The target is an AraC-type arabinose-binding/dimerisation domain-containing protein from Dikarya.

Target sequence: MSSKDAEKQVRSWGFSHVFTWTDSPNYHYNPHRHDGMTTHLILSGELTVSYPEDDPDRKETLGPGARFDVPAGKVHEVWVGKEGCTYVIGE

Starting minibinder: GQNLTGAERRQYRRMMREVRRIRRFIRELERAPRVSVRKAERLLRMFRALMREFGLIISEEIERELSRRLSALFRRMSREDRDELASLLIV

The predicted pose of the binder on its target:
Amino acid sequence: MSSKDAEKQVRSWGFSHVFTWTDSPNYHYNPHRHDGMTTHLILSGELTVSYPEDDPDRKETLGPGARFDVPAGKVHEVWVGKEGCTYVIGE
Amino acid sequence: GQNLTGAERRQYRRMMREVRRIRRFIRELERAPRVSVRKAERLLRMFRALMREFGLIISEEIERELSRRLSALFRRMSREDRDELASLLIV
Repeated sequence: MSSKDAEKQVRSWGFSHVFTWTDSPNYHYNPHRHDGMTTHLILSGELTVSYPEDDPDRKETLGPGARFDVPAGKVHEVWVGKEGCTYVIGE
Repeated sequence: GQNLTGAERRQYRRMMREVRRIRRFIRELERAPRVSVRKAERLLRMFRALMREFGLIISEEIERELSRRLSALFRRMSREDRDELASLLIV
């Protein structure tokens, strides 16, 4: 699936601001939150996510085709896989 | 051209003007010994605005170039400085 096809799919889910992002290998997002709900559709590579407010020791690794959403205001932490990650973001 | 209306050609030219502005700013930060947090934030906001206005017409190649270069710049920043960007980094 091309990034343009994936962006169209994410817009069809109802997100108005949609784009494709590529993160460097092993990039680390310390715990943070956003004002609005966000969605992420993984195209290549992997992301690992935890929700410290729920269980800081529980991590989930997501690969191509996976979608994860973060509710508005929910704290999350993200680790980018060793090969980087390309994903479509909707907000 | 034969494939684009006059309005579409004007839109494409406006988009490319902004792409060139972003590329110049990226080059400035790539050459700098340190990546200023305030400049990184401004650059990220310029990229997000580009995608909000032109996301439907911008090529996959340009979108991928810009996101990769931005992520590489942010990787050079300290963890503390990256934390200031985290809510804008859209993950």

All structures and binding effects described here were predicted by computer, not measured in a lab.

## Design 1: Leu50

Binder leucine 50, in helix 2, had no steady target contact and was mutated to phenylalanine. This binder was predicted to engage the target less tightly than the starting sequence, which remained the working design. Phe50 found no partner either, while binder Leu44 lost contact with target Trp21, perhaps an indirect effect of the added bulk.

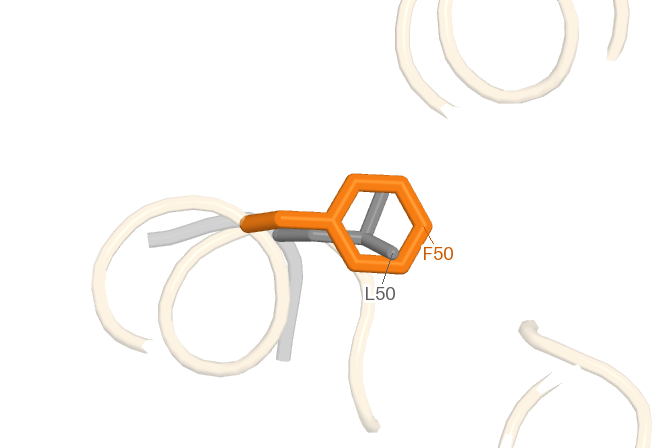
Leucine 50 (gray) to phenylalanine (orange), with no target residue (blue in close-ups) near enough to draw. In every panel, a dashed line is a polar contact in that particular model; the description keeps to bonds found in a majority of the models.

## Design 2: Leu70

In helix 3, leucine 70, which rested against target Trp21, was changed to isoleucine. Predicted binding was maintained, and the working design kept leucine. Ile70 also touched Trp21, suggesting some tolerance in hydrophobic shape.

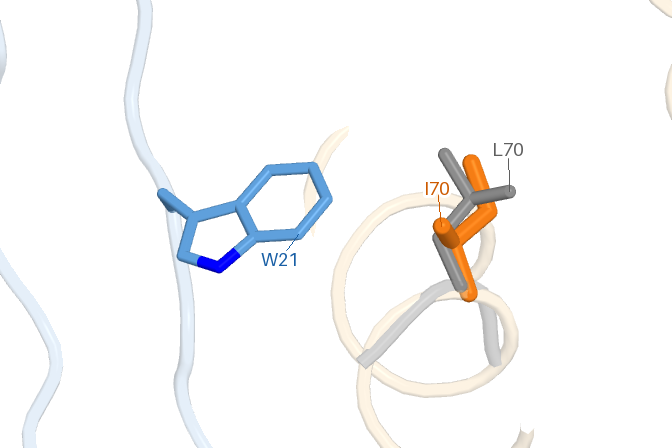
Leucine 70 to isoleucine, beside target Trp21.

## Design 3: Arg75

Arginine 75 to glutamate replaced a helix 3 residue that touched target Tyr27 and hydrogen-bonded to the Pro25 backbone. Binding was expected to stay about level, and the mutation was not kept. Glu75 bonded to target Ser24 instead, possibly offsetting the lost contacts.

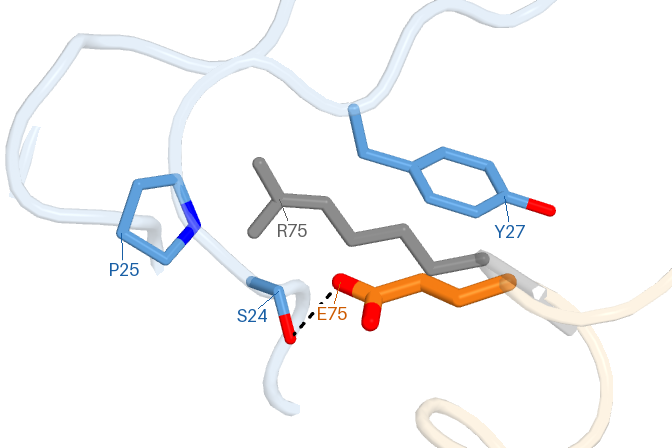
Arginine 75 to glutamate, with target Ser24, Pro25 and Tyr27.

## Design 4: Glu63

Glutamate 63 to aspartate shortened a helix 3 side chain that formed a salt bridge with target Lys4 and bonded to the Thr20 backbone. Modelled binding strength seemed far lower than for the working design. Asp63 lost both links, probably for lack of reach, yet stayed near the like charge of target Glu7.

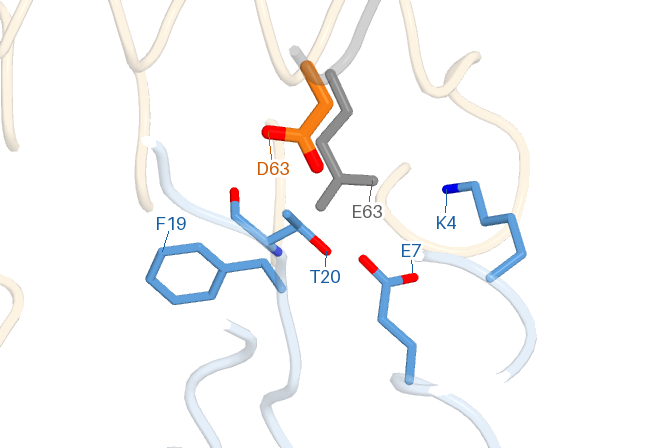
Glutamate 63 to aspartate, with target Lys4, Glu7 and Thr20.

## Design 5: Glu60

Glutamate 60 in helix 3, hydrogen-bonded to target Ser3, was mutated to arginine. The binder was predicted to engage far less tightly than the working design. It could not be placed reliably, though a long positive side chain may be unwelcome near target Lys4.

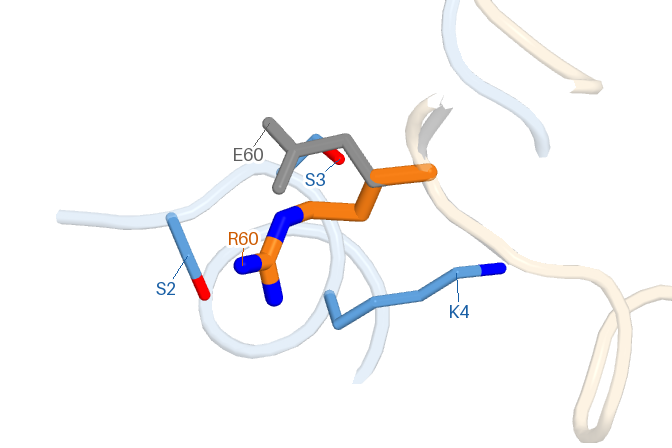
Glutamate 60 to arginine, overlaid on the earlier pose near target Ser3 and Lys4.

## Design 6: Phe47 and Arg48

Helix 2 received phenylalanine 47 to alanine and arginine 48 to methionine. Phe47 had nestled against target Phe19 and Trp21, while Arg48 met target His17 and Glu91. With both mutations applied, predicted binding was sharply reduced. No dependable structure emerged; losing the aromatic packing is a plausible cause, but neither mutation was tested alone.

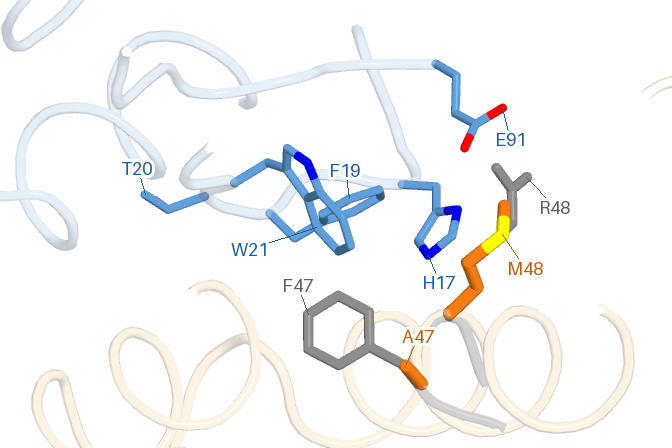
Phenylalanine 47 to alanine and arginine 48 to methionine, overlaid on the earlier pose by target His17, Phe19, Trp21 and Glu91.

## Design 7: Arg79

Arginine 79 in helix 4, which only grazed target His28 and Asn30, was changed to glutamine. Binding was expected to increase, and this became the working design. Gln79 hydrogen-bonded to the His28 backbone, which its shorter, neutral side chain may suit better.

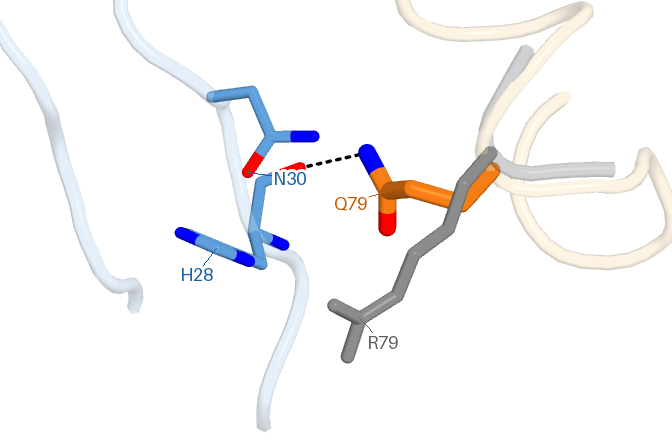
Arginine 79 to glutamine, with target His28 and Asn30.

## Design 8: Val91

Valine 91 to isoleucine enlarged the binder's last residue, which sat among target Tyr29, Val78 and Tyr87. Computed binding strength seemed level with the working design, so valine stayed. Ile91 also reached target His40, Leu47 and Phe68 but lost a backbone hydrogen bond to His76, perhaps an even trade.

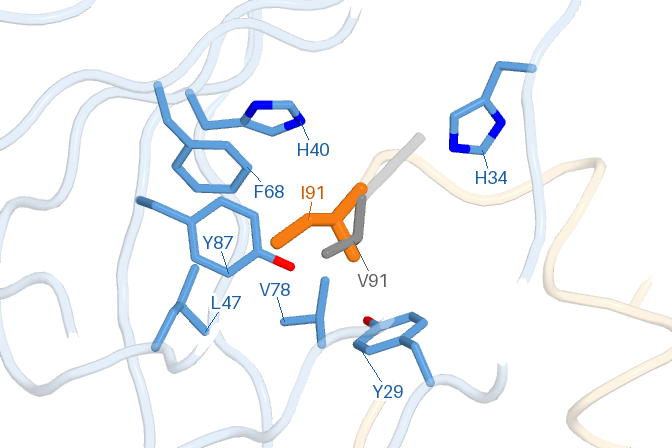
Valine 91 to isoleucine, among target Tyr29, His40, Leu47, Phe68, Val78 and Tyr87.

## Design 9: Arg48 and Arg64

Arginine 48 to tyrosine came with arginine 64 to leucine. Arg48 had contacted target His17 and formed a salt bridge with Glu91; Arg64, in helix 3, merely brushed target Thr22 and Thr86. This binder was predicted to engage more tightly, and both mutations joined the working design. Tyr48 lay against target His17 and Phe19, and Leu64 against Thr20. Added packing from either could explain the gain.

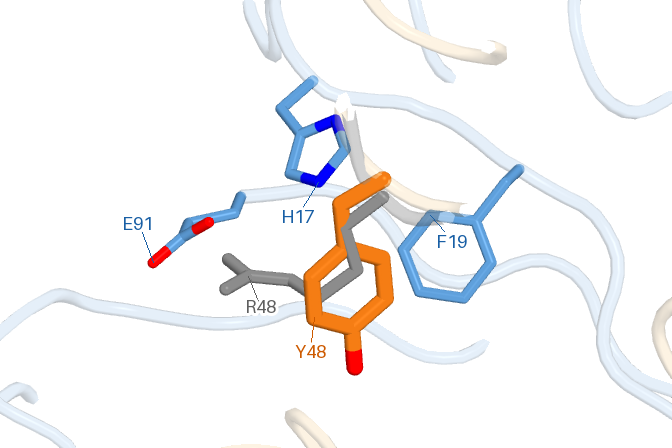
Arginine 48 to tyrosine, with target His17, Phe19 and Glu91.

## Design 10: Gly55 and Ser67

Glycine 55 to aspartate was paired with serine 67 to phenylalanine. Gly55, in a loop, had bonded through its backbone to target Lys4; Ser67, in helix 3, touched target Trp21 and bonded to the Thr22 backbone. With both applied, predicted binding was greatly reduced. The binder's placement was uncertain, but a phenyl ring may not fit where serine did.

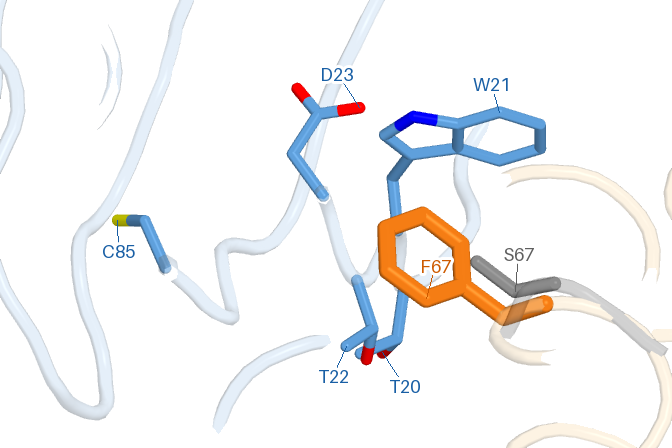
Serine 67 to phenylalanine, overlaid on the earlier pose by target Trp21 and Thr22.

## Design 11: Leu70 and Ser71

Leucine 70 to isoleucine returned with serine 71 to histidine. Leu70 had touched target Trp21, while its neighbor bonded to target Asp23 and Ser24. Binding was expected to decrease relative to the working design. His71 kept those partners and added target Tyr27, but binder Leu44, Phe74 and Leu89 lost contacts with target rings. Since Ile70 alone had been neutral earlier, histidine's bulk was the likelier cause.

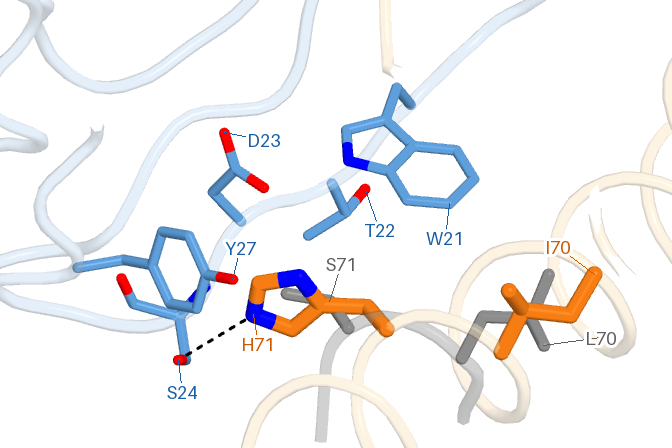
Leucine 70 to isoleucine and serine 71 to histidine, with target Trp21, Asp23, Ser24 and Tyr27.

## Design 12: Ser67 and Ser87

This design combined serine 67 to methionine with serine 87 to aspartate. Ser67 had met target Trp21 and Thr22, and the Ser87 backbone, in helix 4, bonded to target His34. Modelled binding strength seemed far below the working design's. The complex could not be modelled reliably; crowding at position 67 was again plausible, though never isolated.

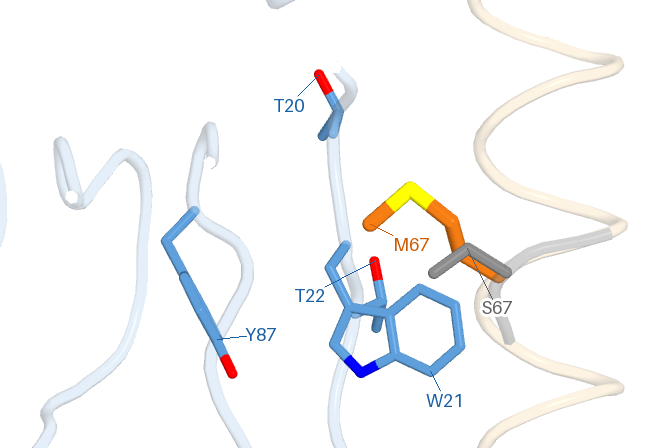
Serine 67 to methionine, overlaid on the earlier pose by target Trp21 and Thr22.

## Design 13: Asp83 and Leu89

Helix 4 took aspartate 83 to asparagine and leucine 89 to alanine. Asp83 had bonded to target Asn30, and Leu89 leaned on target Trp21 and Tyr29. The binder was predicted to engage less tightly than the working design. Asn83 kept its bond while Ala89 no longer reached Trp21, hinting that lost hydrophobic bulk mattered.

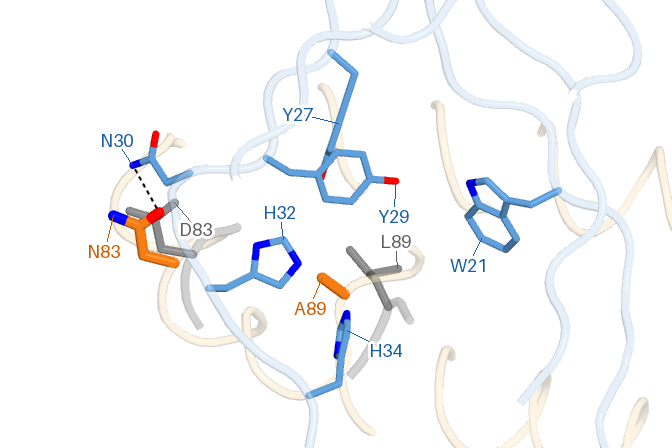
Aspartate 83 to asparagine and leucine 89 to alanine, with target Trp21, Tyr29 and Asn30.

## Design 14: Gly55 and Glu60

Glycine 55 to aspartate came with glutamate 60 to histidine. Both original residues had contacted target Lys4, and Glu60 also bonded to target Ser3. With the pair applied, predicted binding was reduced. Asp55 gained a salt bridge to target Arg11, but His60 lost the Lys4 contact and the bond to the Ser3 backbone, which may have outweighed it.

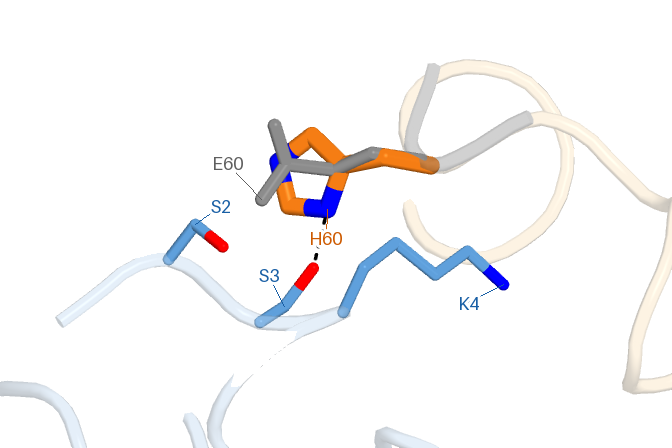
Glutamate 60 to histidine, with target Ser2, Ser3 and Lys4.

## Design 15: Arg52 and Val91

Arginine 52 to alanine accompanied valine 91 to glutamate. Arg52, in helix 2, had touched target His17, and Val91 occupied the pocket around target Tyr29. Binding was expected to fall steeply relative to the working design. Neither new residue held a stable contact. A charge probably suits that largely hydrophobic pocket poorly, though Ala52 may have contributed.

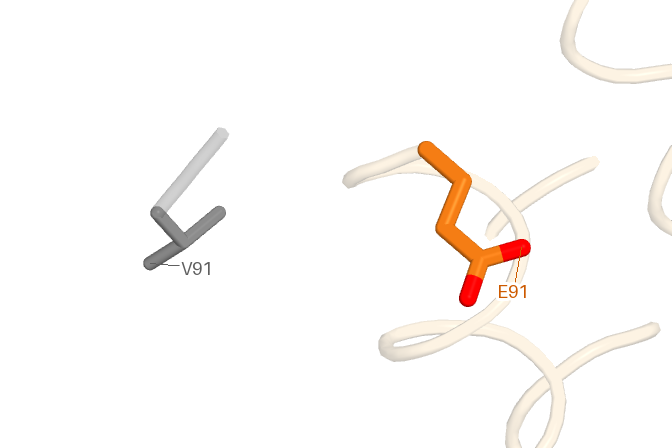
Valine 91 to glutamate, with the old binder overlaid on the new pose and no target residue near enough to draw.

## Design 16: Leu70 and Arg75

Leucine 70 to methionine was combined with arginine 75 to alanine. Leu70 had touched target Trp21, and Arg75 target Pro25 and Tyr27. Computed binding strength seemed higher, and both mutations entered the working design. Met70 and Ala75 kept the ring contacts, while binder Ser71 switched from target Asp23 and Ser24 to Trp21 and the Thr22 backbone. Either mutation may have helped helix 3 settle more snugly.

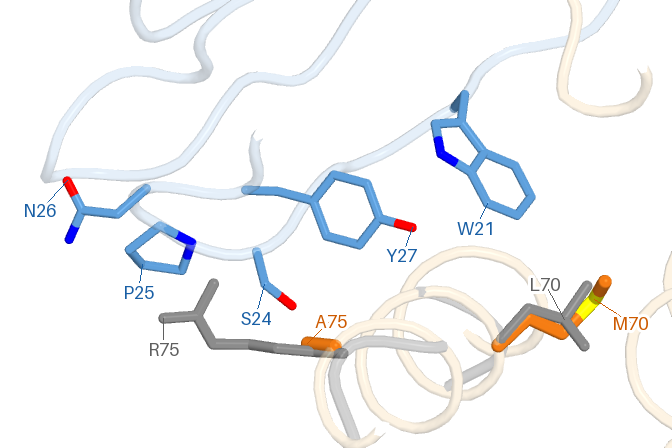
Leucine 70 to methionine and arginine 75 to alanine, with target Trp21, Pro25 and Tyr27.

## Design 17: Ile90

Isoleucine 90 to valine trimmed a tail residue lying against target Phe19, Thr38, Ile89 and Glu91. This binder was predicted to engage about as tightly as the working design, which kept isoleucine. Val90 lost only the Phe19 contact, suggesting it was dispensable.

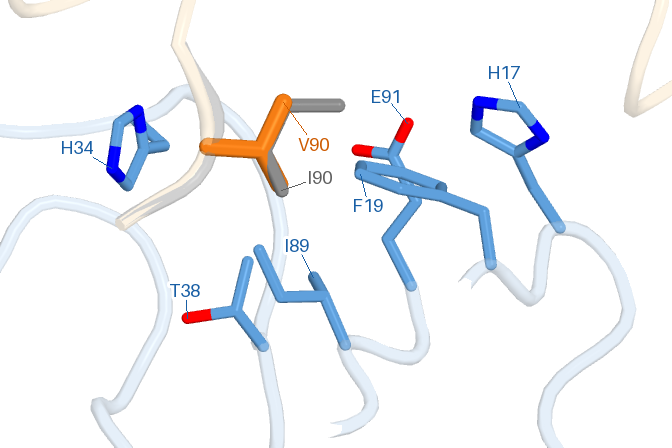
Isoleucine 90 to valine, with target Phe19, Thr38, Ile89 and Glu91.

## What the predictions favor

The best overall was design 16, predicted to bind far better than the start. It carried Tyr48, Leu64, Met70, Ala75 and Gln79.

Its sequence: GQNLTGAERRQYRRMMREVRRIRRFIRELERAPRVSVRKAERLLRMFYALMREFGLIISEEIELELSRRMSALFARMSQEDRDELASLLIV

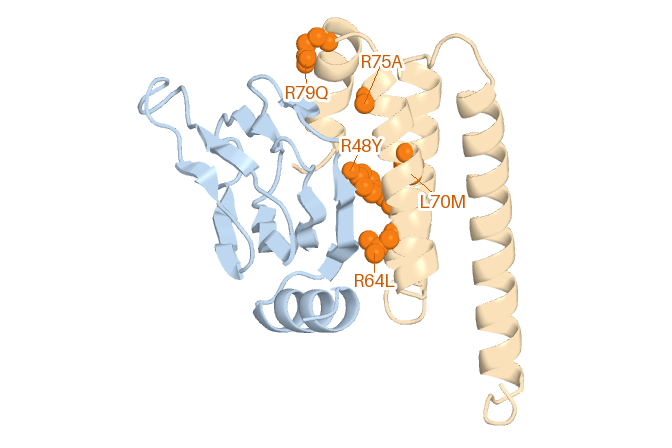
The final complex, with the target pale blue, the binder pale orange and side chains that differ from the start as orange spheres.

The predictions favored hydrophobic cover over target Phe19, Thr20 and Trp21, supplied by aromatic rings at binder positions 47 and 48 and nonpolar chains at 64 and 70. Toward the binder's tail, they favored leucine at 89 and either valine or isoleucine at 90 and 91. The preferred polar residues were glutamates at 60 and 63, facing target Ser3 and Lys4, and glutamine at 79 for the target's His28 backbone.

In the binder, they argued against phenylalanine at 50, arginine at 60 and a shorter acid at 63. Less certainly, because the evidence came from paired mutations, they favored keeping positions 67 and 71 small and the side chain at 91 uncharged.